User: The target is a Nif11-like leader peptide domain protein from Marinilabiliaceae: MSIQNAKKFIELVKDNTAFRKEMYKVNGLEGLNKFLREKELTFSEDEFEEAYSLMMFKCQLAEEHDELENTVNLIKLVVV

The starting minibinder is: NSNLSEAELRRKLIKEKLAEMFPRFSKLLRNFMRAAKKAAPKSKRARKIVKHLKRAMKEFPEIKKLAEKDAEKGFKKVKALVKRVFQKLDD

Computed backbone of the complex, before any changes:
Amino acid sequence: MSIQNAKKFIELVKDNTAFRKEMYKVNGLEGLNKFLREKELTFSEDEFEEAYSLMMFKCQLAEEHDELENTVNLIKLVVV
Amino acid sequence: NSNLSEAELRRKLIKEKLAEMFPRFSKLLRNFMRAAKKAAPKSKRARKIVKHLKRAMKEFPEIKKLAEKDAEKGFKKVKALVKRVFQKLDD
Repeated sequence: MSIQNAKKFIELVKDNTAFRKEMYKVNGLEGLNKFLREKELTFSEDEFEEAYSLMMFKCQLAEEHDELENTVNLIKLVVV
Repeated sequence: NSNLSEAELRRKLIKEKLAEMFPRFSKLLRNFMRAAKKAAPKSKRARKIVKHLKRAMKEFPEIKKLAEKDAEKGFKKVKALVKRVFQKLDD
């Protein structure tokens, strides 16, 4: 578990279409947690929010902010 | 309230999930539509994405109305729409 795992997960969902398509298939939070364990990318909810905050702080362009926000919203919609 | 039935607790939980999902999905649709429309003059794929997003933006208010009458059915339908939109964006 780590903030670095959460960051890597967010980056993979943003940049890797095959990984993103696998992630769409999970069912809720339990399904996501199983998927993350299989990929050895586990993190806590607090670690996810910290990673998101750090990544948002580093954005320099409006397009970077939008893309990151869309990525996180996609993740949160999947786990609802 | 310690007297809520199991069904009432589940309906309350579903309504809380919907309250989170609806604004997130609205924002995501607007952001993707803005990006797709910007690319549409020079991209056939972007023009197709605009069409898919327009269909979703038309369907979404009907799902929100349904959820007011039947939260569980609305929840199932919005989850299905979200998945469909994401799959179309990645085609």

Where do they meet?

Advisor: The binder's first and third helices cover a mostly helical site. The target offers hydrophobic Leu74, Leu77, Val78 and Val80, a polar stretch including Glu69, Asn70 and Asn73, and a patch around Arg20, Lys21 and Tyr24. All structures and binding effects here are computed predictions, with none measured in a laboratory.

User: Each round changes the running best, initially the starting binder. What does K17A do in the first helix?

Advisor: It ranks worse. Binder Lys17 rests against target Val80, which alanine hardly reaches. Lysine's long hydrocarbon stem probably supplies useful hydrophobic contact despite its charged tip.

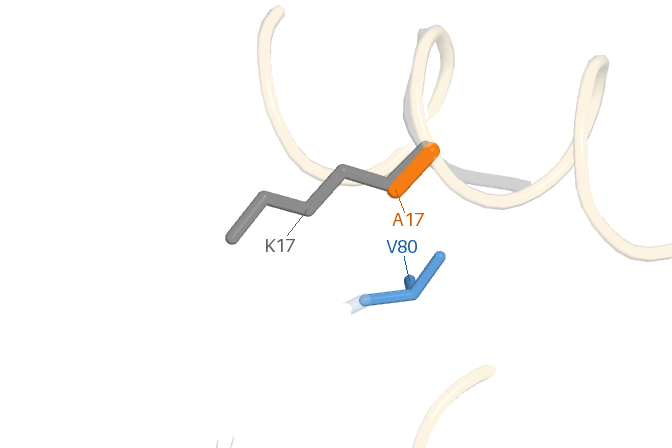
K17A beside target Val80, with the old side chain gray, the new one orange and the target blue. Throughout, dashed lines are the polar contacts of just the one model drawn; a bond that most other predictions lack is treated as absent in the text.

User: And E16A, next door?

Advisor: The ranking is about the same, so the change is dropped. Neither side chain steadily touches the target. The salt bridge from binder Arg34 to target Asp66 disappears without evident cost.

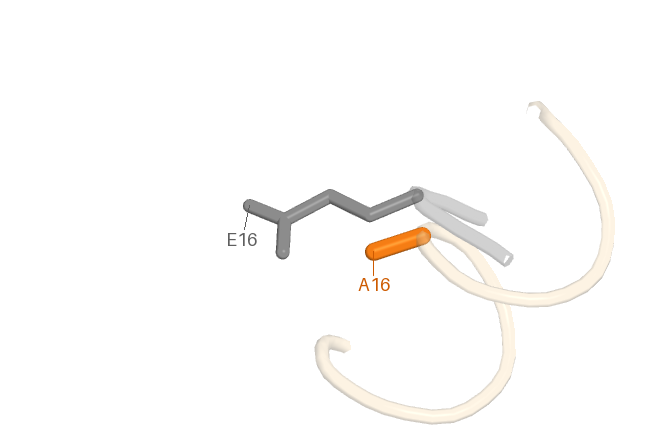
E16A, with no target residue near enough to draw.

User: What about K83S in the third helix?

Advisor: Predicted affinity is essentially unchanged. Binder Lys83 only grazes target Tyr24, Val26 and Asn27, so little seems lost when serine falls out of reach. Lysine stays.

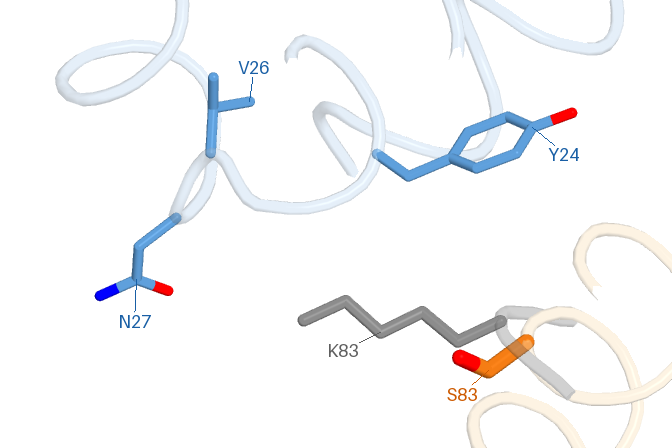
K83S with target Tyr24, Val26 and Asn27.

User: How do M21Q, R24I, F86A and Q87M fare together?

Advisor: They are predicted to weaken binding. Binder Gln21 and Ile24 lose target Leu77, and Ile24 also gives up target Lys76 and the hydrogen bond to Asn73. Binder Ala86 no longer reaches target Leu74, though Met87 settles against target Tyr24. Poorer hydrophobic coverage may contribute, but no single change can be blamed.

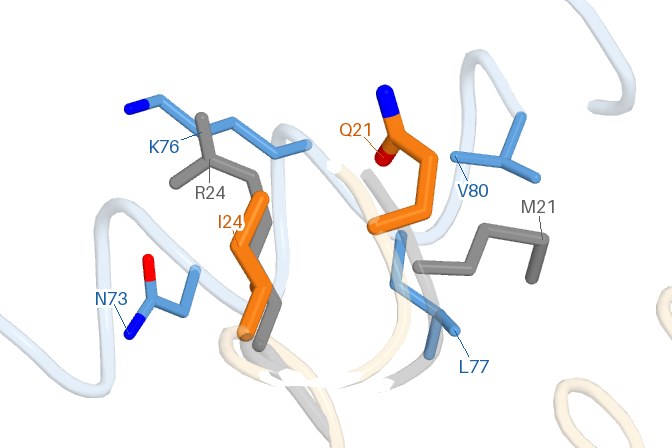
R24I and M21Q with target Asn73, Lys76, Leu77 and Val80.

User: What happens with R24Y alone?

Advisor: It ranks lower. Like binder Arg24, tyrosine lies against target Asn73, Lys76 and Leu77, but it makes no hydrogen bond to Asn73. That bond may be worth more than relief from placing a positive charge near Lys76.

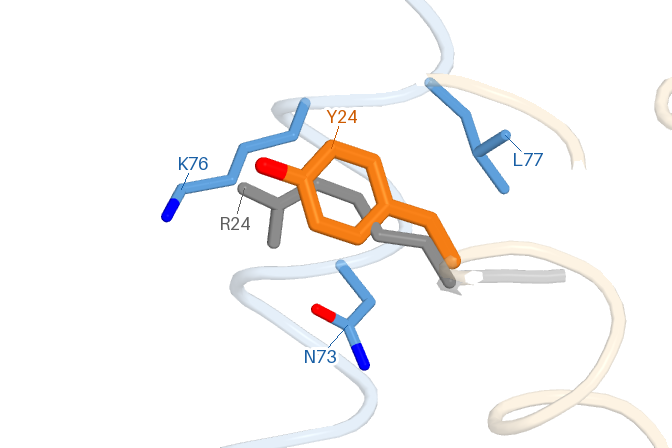
R24Y with target Asn73, Lys76 and Leu77.

User: And M21V, a turn earlier?

Advisor: It ranks about level, and binder Met21 stays. Valine still touches target Leu77 and Val80, suggesting that a smaller hydrophobic side chain can do the same job.

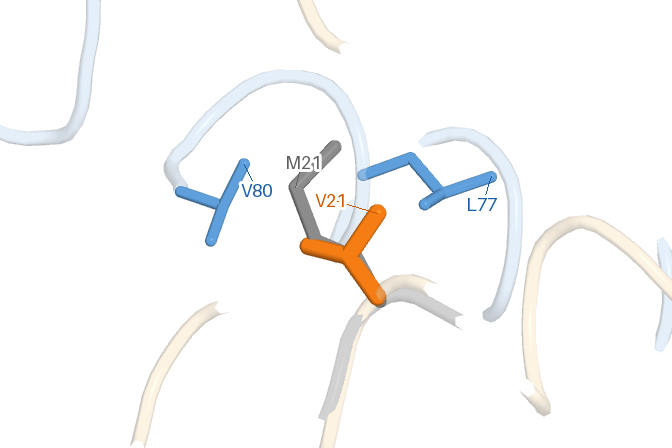
M21V with target Leu77 and Val80.

User: What does D90L do at the end of the third helix?

Advisor: Predicted affinity is lower. Binder Asp90 forms a salt bridge with target Arg20 and a hydrogen bond with Tyr24. Leucine touches both but can make neither polar interaction, which probably explains the decline.

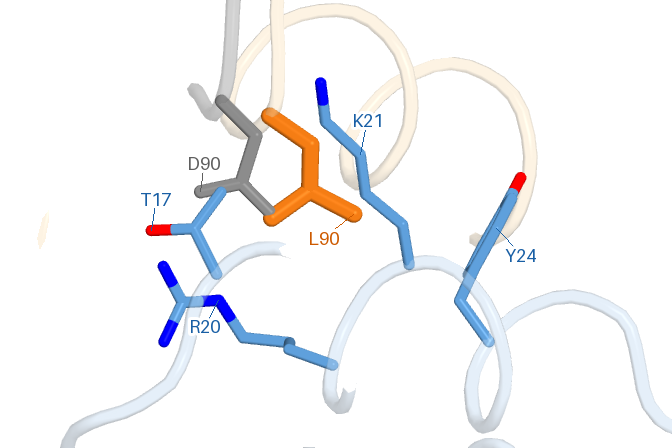
D90L with target Thr17, Arg20, Lys21 and Tyr24.

User: How about V82I in the same helix?

Advisor: The ranking hardly moves. Binder Val82 already meets target Leu77, and isoleucine's extra carbon finds no new partner. The starting design remains the running best.

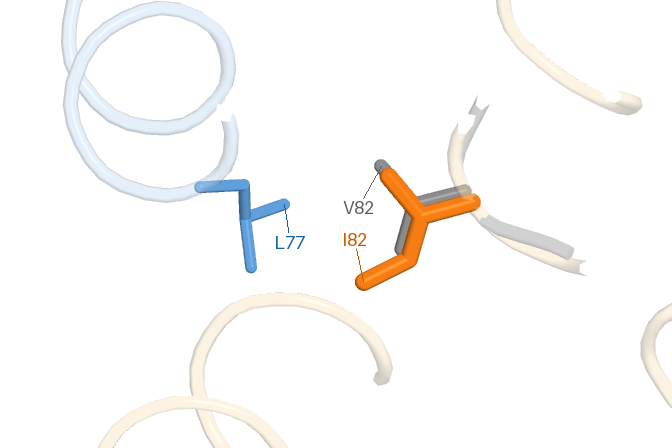
V82I beside target Leu77.

User: What comes of N31S in the first helix?

Advisor: It is predicted to strengthen binding and becomes the running best. Binder Asn31 both presses against target Asn70 and hydrogen-bonds to it. Serine keeps the bond with less bulk, which may let the helices seat more comfortably. Elsewhere, binder Lys83 gains a hydrogen bond to the backbone of target Val26.

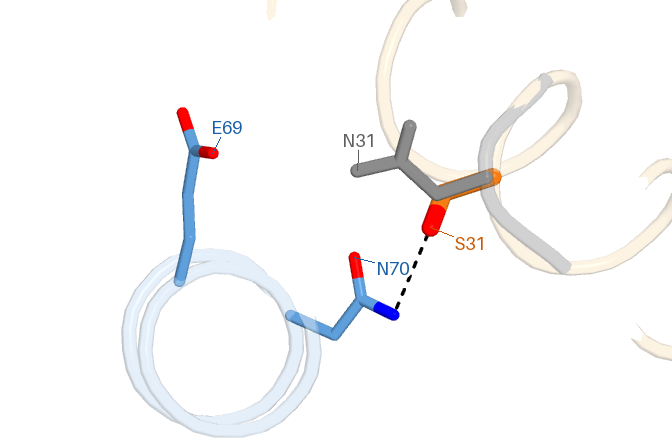
N31S with target Glu69 and Asn70.

User: How does V82I do with Ser31 in place?

Advisor: Again it ranks about the same. Binder Val82 now only brushes target Leu77, and isoleucine restores a fuller contact without a clear benefit. Valine stays.

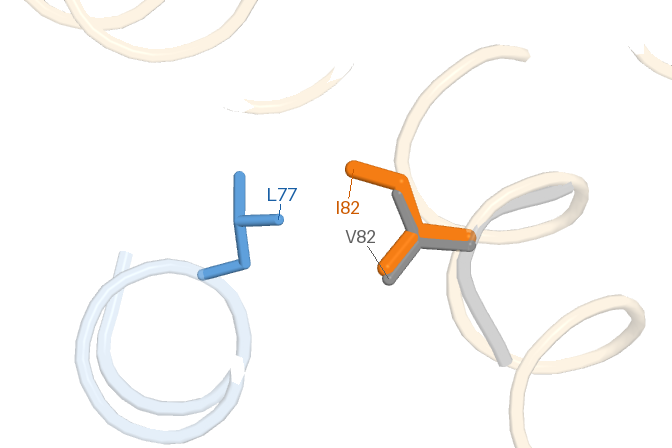
V82I with target Leu77.

User: And D90W?

Advisor: This design is predicted to bind far worse. Tryptophan covers the same patch as binder Asp90, keeps a backbone hydrogen bond with target Lys21 and even reaches Leu74. Like leucine, however, it loses the salt bridge to target Arg20 and the hydrogen bond to Tyr24. Extra surface apparently cannot replace that chemistry.

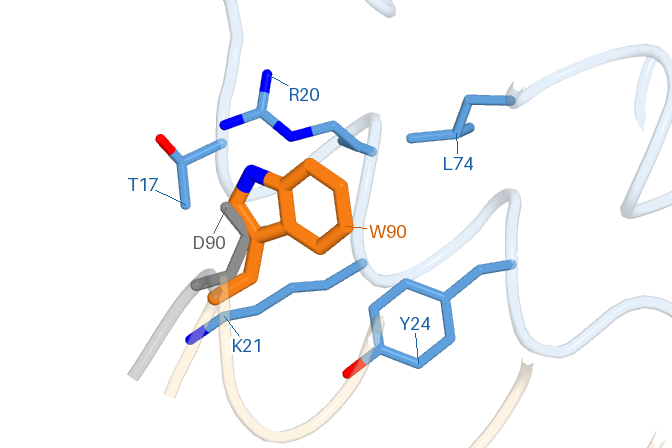
D90W with target Arg20, Lys21, Tyr24 and Leu74.

User: What about F75V, earlier in the third helix?

Advisor: It ranks worse. Both side chains touch target Val80, so that pairing alone does not explain it. Contacts shift elsewhere: binder Lys79 gains target Val80, while binder Lys83 loses its bond to target Val26. The larger ring may help position this helix.

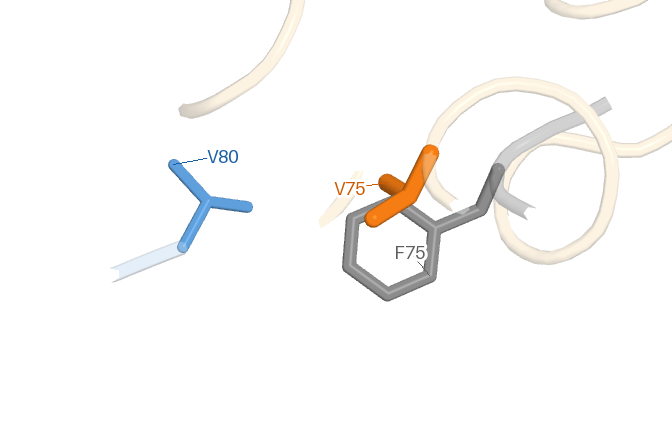
F75V beside target Val80.

User: Back in the first helix, what does R34K do?

Advisor: Predicted affinity holds steady, and binder Arg34 stays. In the running best it has no lasting target contact, and lysine makes none either.

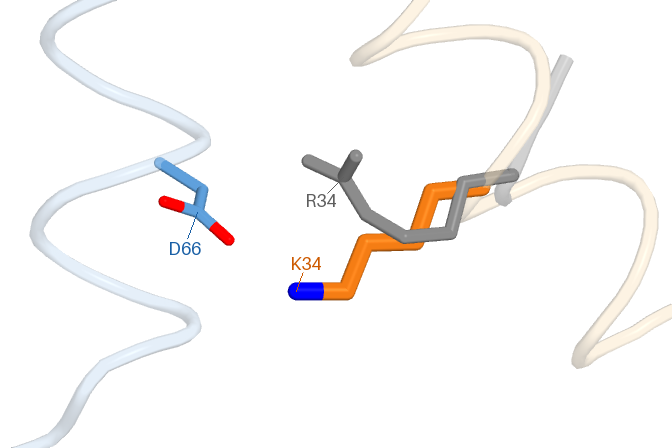
R34K with target Asp66.

User: What about F32M, V50K, K83R and F86L in one round?

Advisor: The combination ranks higher and becomes the running best. Binder Lys83 hydrogen-bonds to target Asn27 and the Val26 backbone, whereas Arg83 reaches the backbones of target Tyr24, Val26 and Val78. Arginine's broad tip is well suited to donating bonds to carbonyl oxygens. Binder Leu86 keeps target Tyr24 and Leu74 but loses Leu77, and binder Met32 loses target Asn70. Position 50, in the second helix, has no steady target contact before or after. Arg83 is a plausible contributor, but its effect is not isolated.

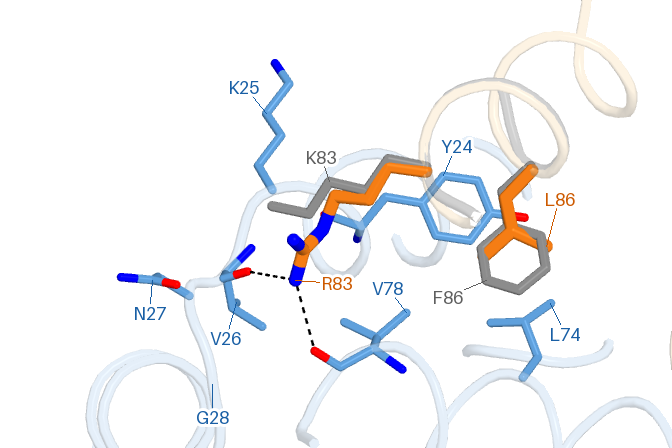
K83R and F86L with target Tyr24, Val26, Asn27, Leu74 and Val78.

User: And L86F, which reverses one of those changes?

Advisor: It is predicted to bind better and is carried forward. Binder Phe86 touches target Tyr24 and Leu74 as leucine does, but it and neighboring Gln87 now make backbone hydrogen bonds with Tyr24. Binder Lys79 gains a bond to the target's Val80 backbone, while binder Arg83 loses its bond to target Val78. The ring seems to fit better, suggesting that the previous round gains despite F86L.

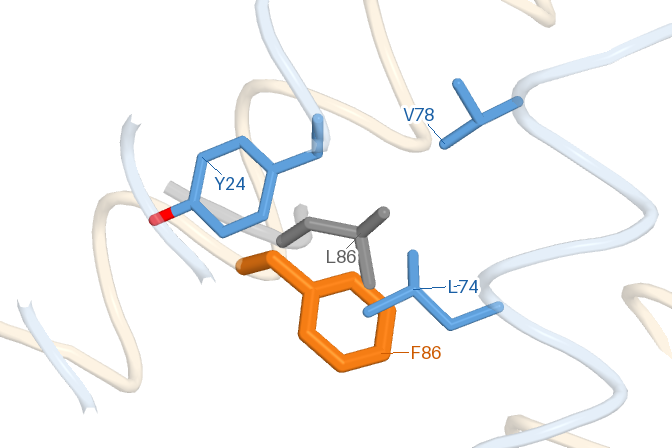
L86F with target Tyr24, Leu74 and Val78.

User: How do K17Y, K27W, L28I and V82F fare together?

Advisor: They rank far lower. In the running best, binder Lys27 forms a salt bridge with target Glu69, while the other changed positions touch target Asn70, Asn73, Leu77 and Val80. The variant cannot be placed reliably on the target, so its contacts are unknown. Crowding by the new rings is only a guess.

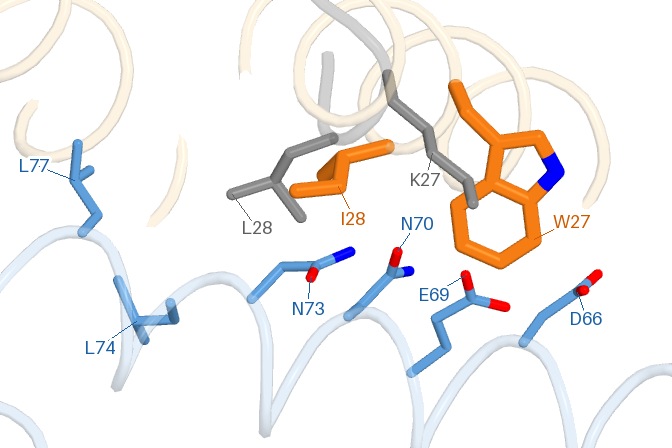
L28I and K27W with target Glu69, Asn70, Asn73 and Leu74.

User: What about K17D, F25L, K27H and D90S?

Advisor: Predicted affinity is lower. Binder His27 loses the salt bridge to target Glu69, and binder Ser90 trades aspartate's network for just a hydrogen bond to target Arg20. Binder Asp17 and Leu25 still touch target Val80 and Leu77, respectively. The lost charge pairs are a likely cause, though the changes cannot be separated.

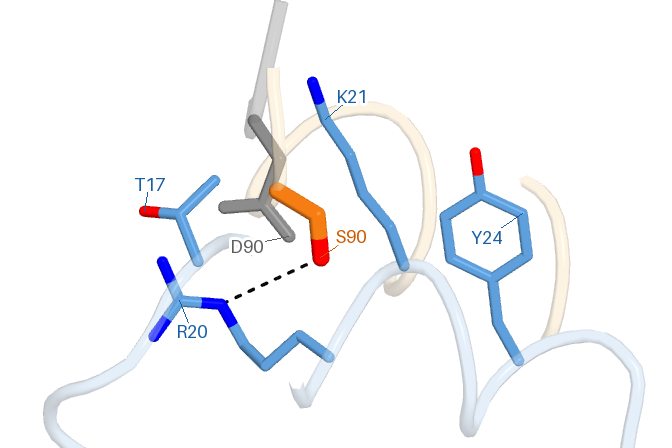
D90S with target Thr17, Arg20, Lys21 and Tyr24.

User: What does D91P do at the binder's C-terminus?

Advisor: It ranks far worse. Binder Asp91 only skims target Lys21, and the proline variant gains a backbone hydrogen bond there. However, binder Phe86 and Gln87 lose their backbone bonds with target Tyr24. Proline's rigid ring may distort the adjoining helix end, though the contacts do not fully explain so large a drop.

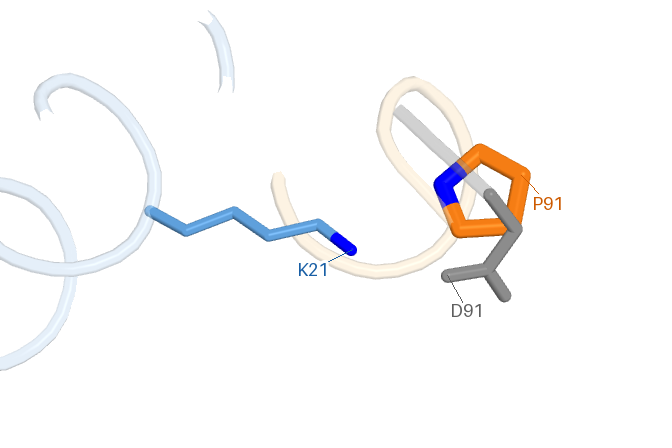
D91P beside target Lys21.

User: And R24L?

Advisor: It is predicted to weaken binding, so binder Arg24 stays. Leucine touches target Asn73 and Leu77 but loses Lys76 and the hydrogen bond to Asn73. Tyrosine and isoleucine also lack that bond, supporting the inference that it matters.

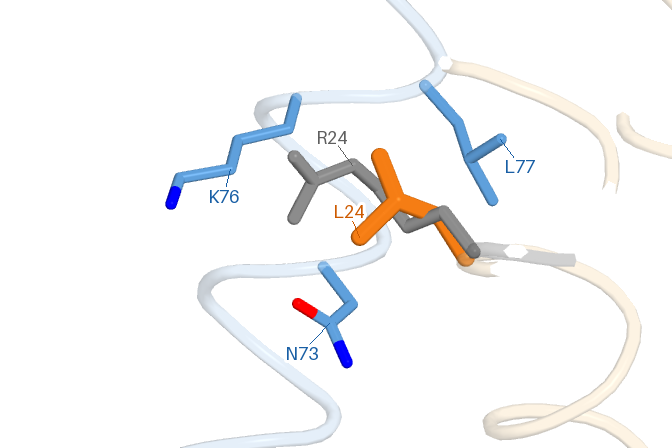
R24L with target Asn73, Lys76 and Leu77.

User: Which design is best overall?

Advisor: The one carrying N31S, F32M, V50K and K83R, with Phe86 restored. It ranks far better than the start, and its interface is predicted with confidence.

Its sequence is: NSNLSEAELRRKLIKEKLAEMFPRFSKLLRSMMRAAKKAAPKSKRARKIKKHLKRAMKEFPEIKKLAEKDAEKGFKKVKALVRRVFQKLDD

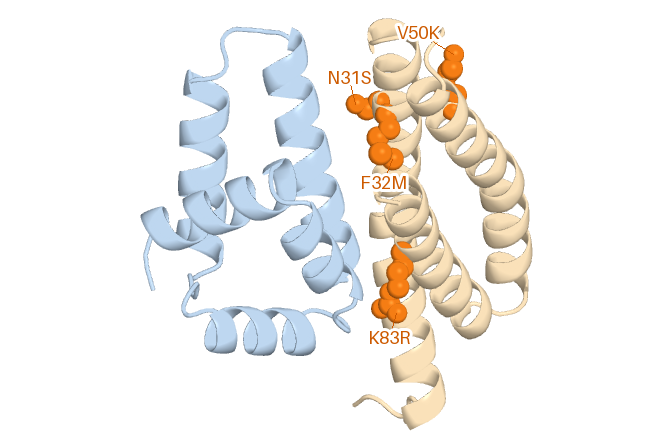
The final complex, with the target pale blue, the binder pale orange and side chains that differ from the start as orange spheres.

User: What does this target want from a binder?

Advisor: The predictions favor hydrophobic coverage bordered by well-matched polar groups. Binder Lys17, Met21, Phe25, Phe75 and Val82 cover target Leu77 and Val80. Positions 21 and 82 tolerate modest aliphatic swaps, while 17 prefers a long side chain and 75 a large ring. Against target Tyr24 and Leu74, binder position 86 favors phenylalanine over leucine.

Among polar positions, they favor binder Asp90 for target Arg20 and Tyr24, binder Arg24 for target Asn73, and the small binder Ser31 for target Asn70. Binder Arg83 bonding to the target backbone and Lys27 pairing with target Glu69 also look useful, though their support comes from combined changes.

The predictions argue against hydrophobic replacements at binder positions 24 and 90, shrinking 17 or 75, proline at 91, and the combined change that adds several aromatic rings. At the polar positions, keeping the hydrogen bond or charge pair appears to matter more than adding surface.